Substitutions in a minibinder for ribosomal RNA small subunit methyltransferase G

The target was ribosomal RNA small subunit methyltransferase G from Pseudomonadota.

Target sequence: MNKEDLKGHLEKRLKALGLSTTHTQQEALLDFVALLHRWNQAFNLTAVREPDLMIDRHIIDSLSIAPYLAGDDFLDVGTGAGLPGIPLSIVYPQRQFFLLDSNQKRQIFVSQAAKSLLLNNVQCICQTVQTYQAERKFSTILTRAFAPLAEMVQLCAHLLASDGRFFAMMGKTSSELLMLPPGFQVENLIKLKVPGERAERHLAIIKFE

Starting binder, the initial template: SELEAELASVEVSPEQLRQFEPFHGMLVDPVRRRTGDPAQVARIGREFFQELVEFFRIVNEEARRRQ

Structure prediction before any mutation:
Amino acid sequence: MNKEDLKGHLEKRLKALGLSTTHTQQEALLDFVALLHRWNQAFNLTAVREPDLMIDRHIIDSLSIAPYLAGDDFLDVGTGAGLPGIPLSIVYPQRQFFLLDSNQKRQIFVSQAAKSLLLNNVQCICQTVQTYQAERKFSTILTRAFAPLAEMVQLCAHLLASDGRFFAMMGKTSSELLMLPPGFQVENLIKLKVPGERAERHLAIIKFE
Amino acid sequence: SELEAELASVEVSPEQLRQFEPFHGMLVDPVRRRTGDPAQVARIGREFFQELVEFFRIVNEEARRRQ
């Protein structure tokens, strides 16, 4: 699939999401896919190999939570190849994104991608959640469930502002939502519309009472 | 070249060396498209060089651990 076909594919998926984006933002998303595709050929950053599938399973999946975001400061815990953090940072240039992952190789890639796209609203943090000594607490903590939900909430709790929320990106819902650490409860559970994805996707918004 | 000397100090394989310049080019090209400031392109390009050296160092260390 050539660049013009990928641009058309991205535009179609963004329209299906109902997400308004500029030409400059769409070009940045395509440039990110190109970087991810090239690095993935050599260094296995993701199991998703094809650029059109990267648009669906990474870019559009990441952007599916955009309508629900509130606040200006976001911690993406376990960002991996920069997901959901990099796509969100492209679409929301006035919001601040902190992309946390302990893997040095992945973090060098994410840092390079952010610099290549001139993303002034991204900070890369190569630490574990446990060792991260943040100078601030975050109004929103994003996570793509890299561990059991209760464990992730417990590990990240010290980073959450008093009025903050976890945004937990999930597949199917499960009894995990009933087993949160004391004081945490599900404020909202949203079934996400993810064009190009057949599997169920959900967003659990979790707060401390 | 300065790049070649830096890569030699990191024990980069001949194949990694052949791959390095395209990676650097792919990182710099979007910067050139987004800024009209040659000094910013040069500064960011030097930062990419330093980061790619570290990236290949990590790759080499990971490969040794798997032996």

Every structure and binding outcome here was predicted by computation, and none was measured.

Trial 1 combined T35I, in a binder loop, with E47Y and E51F in helix 3. Thr35 grazed target Leu118, both glutamates formed salt bridges with target Lys115, and Glu51 also lay against target Gln112. The result was a large predicted loss. The variant could not be placed reliably on the target, and removing both negative partners of the lysine was a plausible cause.

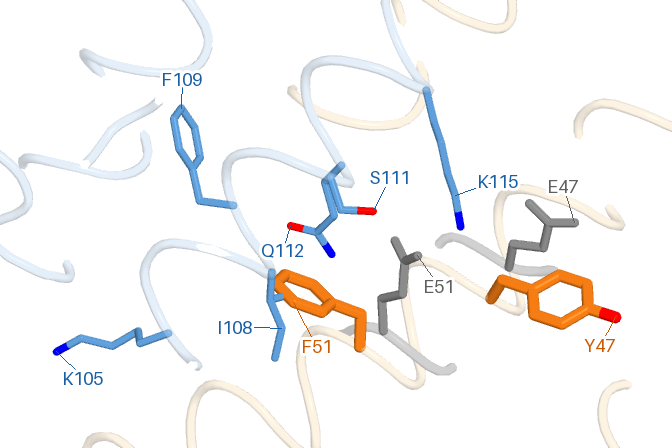
E51F and E47Y are overlaid on the template's pose near target Gln112 and Lys115, with old side chains gray, new ones orange and target residues blue. Throughout, dashed lines are the polar contacts of just the one model drawn; the text goes by what most predictions agree on, which may be fewer bonds.

Trial 2 made F48L and F55L in helix 3. Phe48 had touched target Gln112, Lys115 and Ser116, and Phe55 target Trp39, Phe43, Lys105 and Ile108. A predicted gain made this variant the template. The leucines kept those contacts except Ser116 and Trp39. Binder Glu51 gained a hydrogen bond to target Ser111, while binder Glu47 lost its salt bridge. Smaller hydrophobic side chains may have seated the helix better, though neither substitution was tested alone.

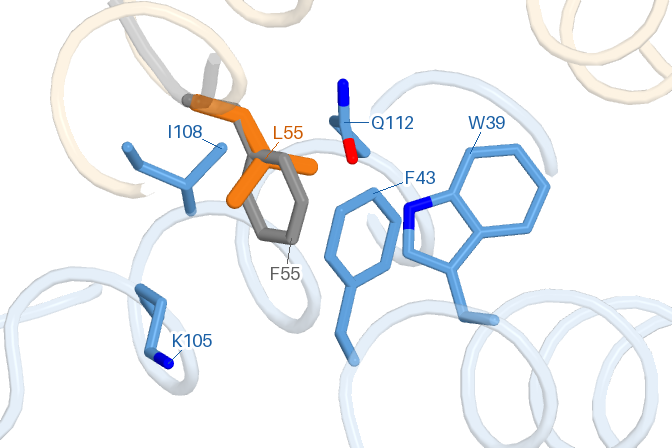
F55L is shown with target Trp39, Phe43, Lys105 and Ile108.

Trial 3 paired M26R in helix 2 with the reversal L55F. Met26 had rested on target Ala34, Leu35 and Arg38, and Leu55 on target Phe43, Lys105 and Ile108. This gave a predicted loss. Arg26 found no lasting partner, while Phe55 regained target Trp39. Either the positive charge near Arg38 or the restored bulk could have been responsible.

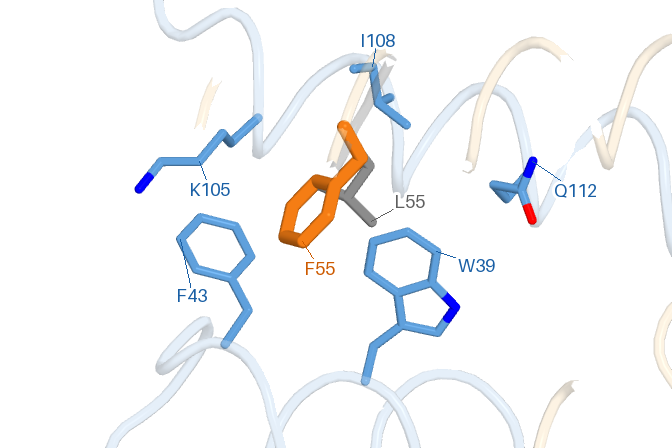
L55F is shown among target Trp39, Phe43 and Ile108.

Trial 4 introduced E47D, L48E and L55A along helix 3. Glu47 had contacted target Lys115, Leu48 target Gln112 and Lys115, and Leu55 the patch around target Phe43. A large predicted loss followed. Asp47 made only faint contact, Glu48 kept just Gln112, and Ala55 no longer reached target Lys105. The helix had probably given up too much hydrophobic surface.

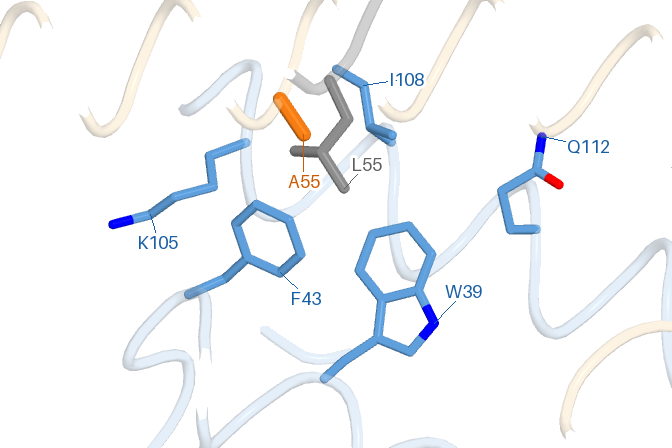
L55A appears beside target Phe43, Lys105 and Ile108.

Trial 5 tested R34M in helix 2 and F56M in helix 3. Arg34 had formed a salt bridge with target Asp31 and touched target Leu117 and Leu118, while Phe56 met target Phe43. Predicted binding was essentially unchanged. Met34 kept both leucine contacts without the bridge, and Met56 had no consistent partner, suggesting that neither lost interaction was essential.

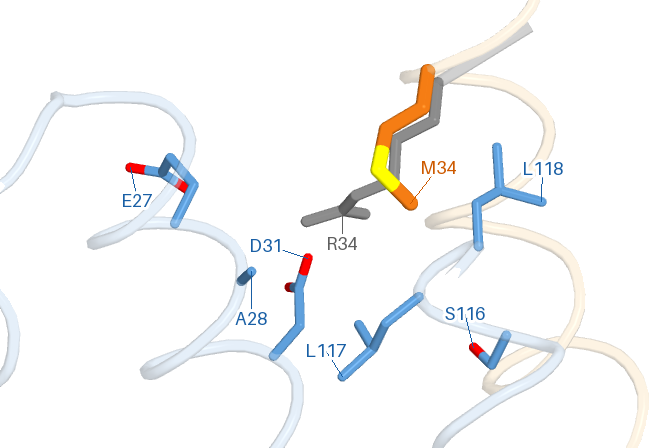
R34M is drawn with target Asp31, Leu117 and Leu118.

Trial 6 made L27G and P30L in helix 2. Leu27 had touched target Leu35, Trp39 and Gln112, with a backbone hydrogen bond to target Ser116, while Pro30 skimmed target Asp31, Ser116 and Leu117. The prediction stayed about level. Gly27 retained little contact, but Leu30 met target Asp31, Leu35 and Ser116, and binder Leu52 settled against Trp39, perhaps compensating.

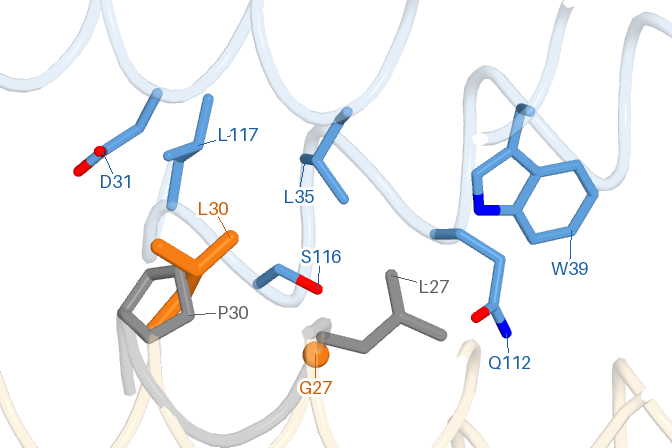
P30L and L27G are shown near target Asp31, Leu35, Trp39 and Ser116.

Trial 7 combined L27Q with L48V and E54L in helix 3. Leu27 had reached target Leu35, Trp39 and Gln112, Leu48 target Gln112 and Lys115, and Glu54 target Ile108. Together they produced a large predicted loss. Gln27 hydrogen-bonded to target Gln112 and Ser116, Val48 made only a backbone hydrogen bond to Gln112, and Leu54 stayed on Ile108. Lost packing at binder position 48, or the cost of burying a polar glutamine, may have outweighed the new bonds.

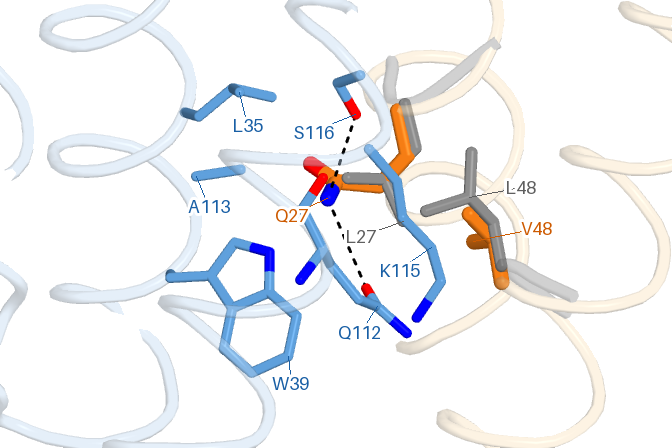
L27Q and L48V appear with target Gln112, Lys115 and Ser116.

Trial 8 brought together L27A, P30A and, in helix 3, E62D. Leu27 had lain against target Leu35, Trp39 and Gln112, Pro30 had brushed target Ser116, and Glu62 had formed a salt bridge with target Lys105. Neither a gain nor a loss was predicted. Ala27 made only light contacts, Ala30 rested on Ser116 and Asp62 preserved the bridge. Binder Leu52 again met Trp39, possibly covering for the missing leucine.

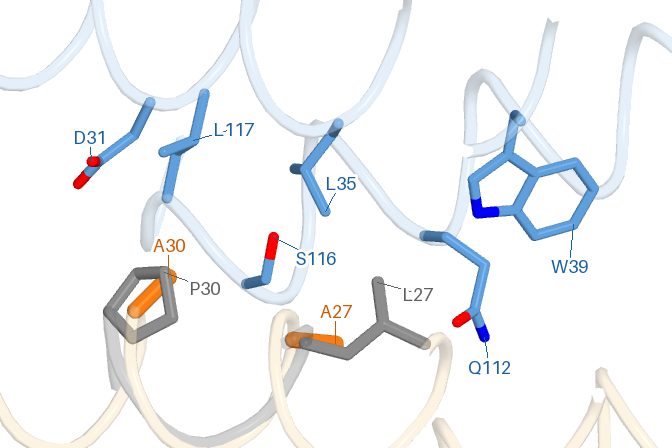
L27A and P30A are drawn near target Leu35, Trp39 and Ser116.

Trial 9 made F23W in helix 2 with L48Y and L52S in helix 3. Phe23 had contacted target Arg38, Trp39, Ala42 and Phe43, and Leu48 target Gln112 and Lys115, while Leu52 grazed target Trp39 and Gln112. The predicted loss was large. Trp23 traded Ala42 and Phe43 for target Leu35 and Phe109, and all three new residues hydrogen-bonded to Gln112. However, binder Val31 lost its backbone bond to target Ser116, and binder Arg33 approached the like charge of target Lys3. The larger rings may have displaced helix 2.

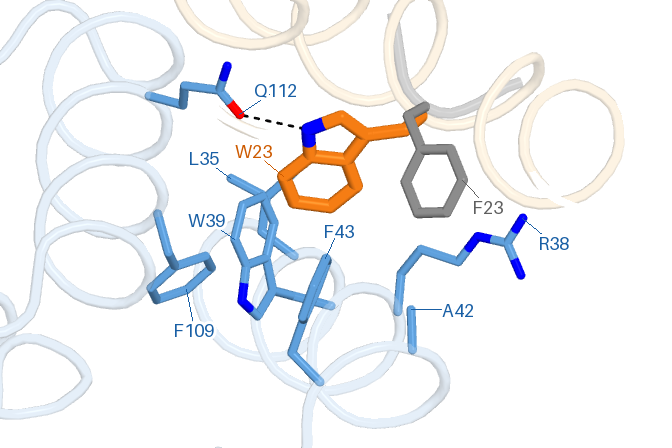
F23W is shown among target Leu35, Arg38, Trp39, Phe109 and Gln112.

Trial 10 joined L27A to F56W and I58L in helix 3. Leu27 had touched target Leu35, Trp39 and Gln112, Phe56 target Phe43, and Ile58 target Gln104 and Lys105. The prediction hardly moved. Ala27 kept the backbone bond to target Ser116, Trp56 made no stable contact, and Leu58 held Gln104. Binder position 56 again seemed to matter little.

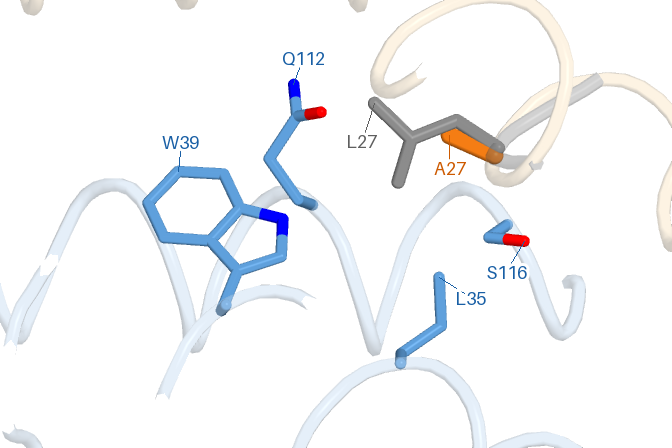
L27A appears with target Leu35, Trp39, Gln112 and Ser116.

Trial 11 placed P22E, L27G and P30A in helix 2. Pro22 had lacked a regular partner, Leu27 had touched target Leu35, Trp39 and Gln112, and Pro30 had skimmed the area around target Ser116. The variant showed a predicted gain and became the template. Glu22 formed a salt bridge with target Arg38, Ala30 rested on Ser116, and binder Leu52 met Trp39 as Gly27 gave it up. Since similar substitutions at 27 and 30 had been neutral, the new bridge was a plausible explanation, although P22E was never isolated.

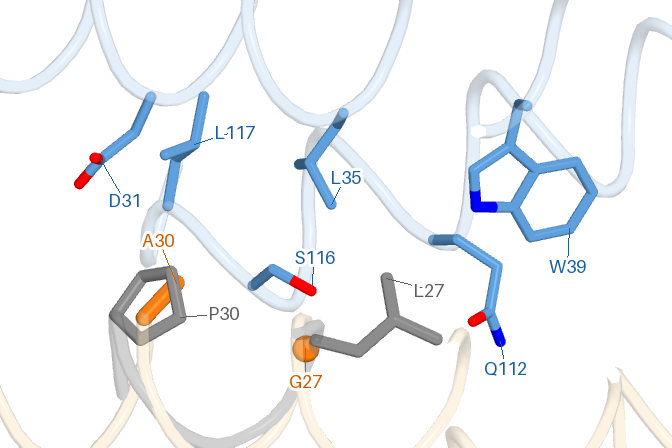
L27G and P30A are shown beside target Leu35, Trp39 and Ser116.

Trial 12 tested E11D, F23L and E62D. Glu11, in a loop, had no persistent target contact, Phe23 touched target Arg38, Trp39 and Phe43, and Glu62 paired with target Lys105. Predicted binding remained about the same. Asp11 stayed unengaged and Asp62 kept the bridge. Leu23 lost Phe43, but binder Phe56 picked it up, perhaps balancing the change.

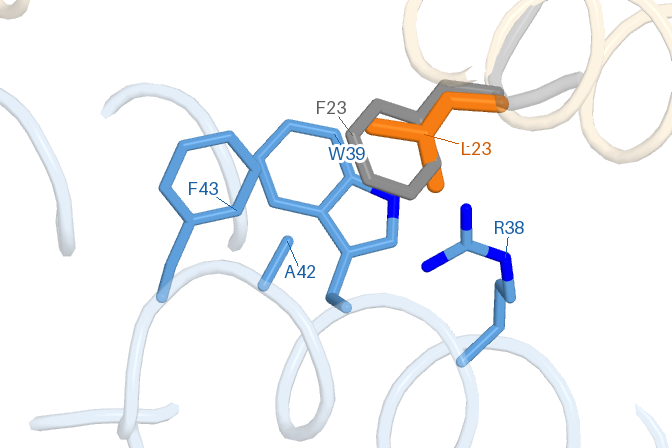
F23L is drawn with target Arg38, Trp39 and Phe43.

Trial 13 combined Q19N in helix 2 with E47F and L55I. Gln19 had brushed target Arg38 and Ala42, Glu47 had touched target Lys115, and Leu55 target Trp39, Phe43, Lys105 and Ile108. The predicted effect was neutral. Asn19 hydrogen-bonded to Arg38, while Phe47 and Ile55 kept their predecessors' contacts. Tolerance of a ring at 47 hinted that E51F had mattered more than E47Y in trial 1.

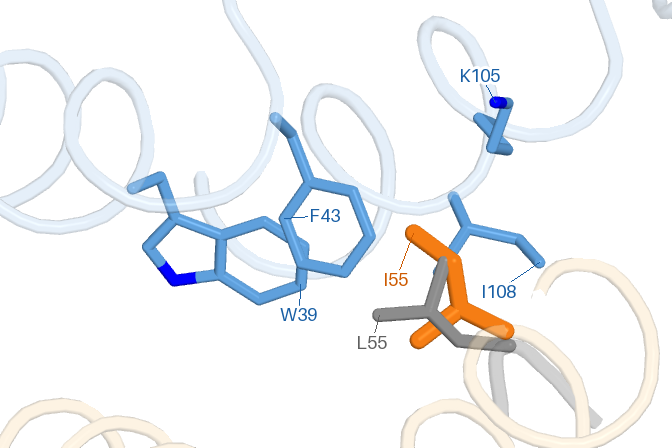
L55I appears among target Trp39, Phe43, Lys105 and Ile108.

Trial 14 made M26R and V31F in helix 2. Met26 had contacted target Ala34, Leu35 and Arg38, and Val31 had lain against target Ser116, their backbones hydrogen-bonded. No clear change was predicted. Arg26 sat against the like-charged Arg38, while Phe31 kept the backbone bond and reached target Leu118. These effects may have cancelled, or M26R may have cost little, which would implicate L55F in trial 3.

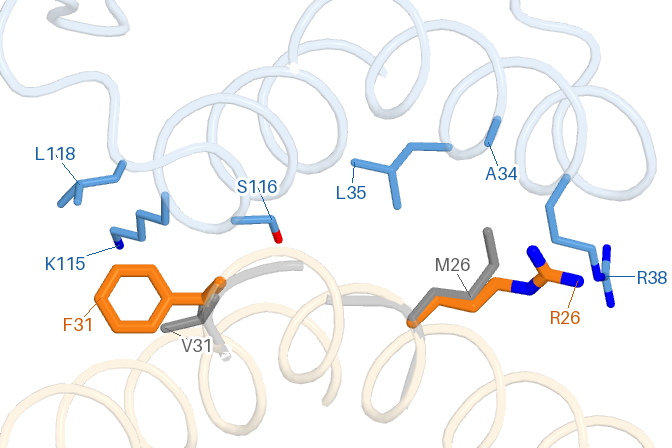
V31F and M26R are shown with target Arg38, Ser116 and Leu118.

Trial 15 introduced F23L, G27A and I58L. Phe23 had touched target Arg38, Trp39 and Phe43, Gly27 had grazed target Ser116, and Ile58 had met target Gln104 and Lys105. The prediction roughly matched the template's. Leu23 ceded Phe43 to binder Phe56, Ala27 made faint contacts and Leu58 kept both partners, so the packing was probably little disturbed.

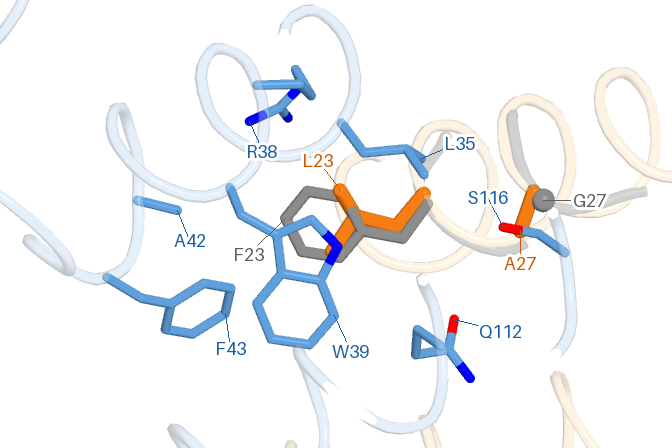
F23L and G27A are drawn near target Arg38, Trp39, Phe43 and Ser116.

Trial 16 combined F23L and I58L with H24N in helix 2. Phe23 and Ile58 began with the same partners as in trial 15, and His24 had no regular one. Again the prediction was about even. Asn24 stayed unengaged, Leu58 kept only target Gln104, and target Phe43 exchanged binder residues 23 and 59 for Phe56, which may have compensated.

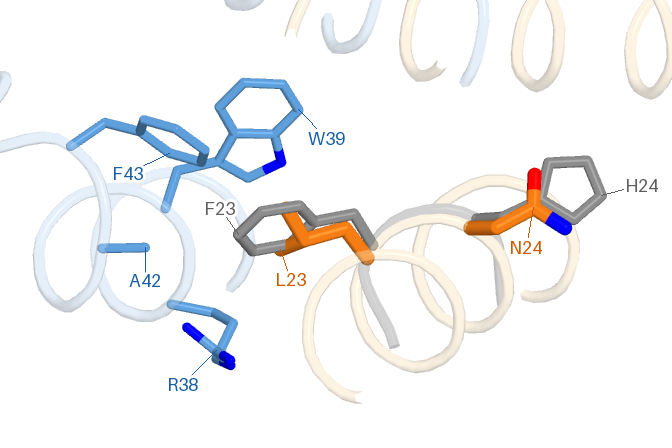
F23L and H24N appear beside target Arg38, Trp39 and Phe43.

The best design was the template from trial 11. It carried P22E, L27G, P30A, F48L and F55L, with a confidently modelled interface and a large predicted gain over the start.

Final sequence: SELEAELASVEVSPEQLRQFEEFHGMGVDAVRRRTGDPAQVARIGRELFQELVELFRIVNEEARRRQ

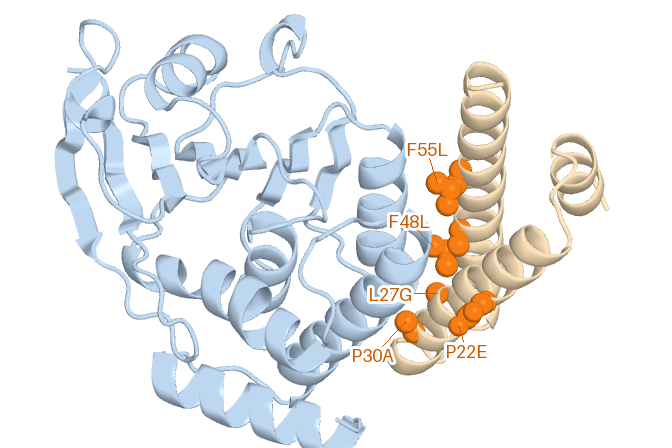
The whole final complex is shown with the target pale blue, the binder pale orange and side chains that differ from the start as orange spheres.

Overall, the predictions favored medium-sized hydrophobic side chains on binder helix 3: leucine at 48 against target Gln112 and Lys115, leucine at 52 against target Trp39, and leucine or isoleucine at 55 against target Trp39, Phe43 and Ile108. On helix 2 they accepted phenylalanine or leucine at 23 and small residues at 27 and 30, with the backbone at 31 bonded to target Ser116.

Around this core, the favored design matched the target's charges, with acidic residues at binder positions 22, 51 and 62 facing target Arg38, Lys115 and Lys105, respectively, and arginines at 33 and 34 facing target Asp31. Binder positions 34, 47, 56 and 58 tolerated some change. The predictions disfavored combinations that removed both acids near Lys115, stripped packing from 48 and 55, put glutamine at 27, or paired larger rings at 23 and 48 with serine at 52. Because substitutions always came in groups, these preferences were firmer for the combinations than for any single residue.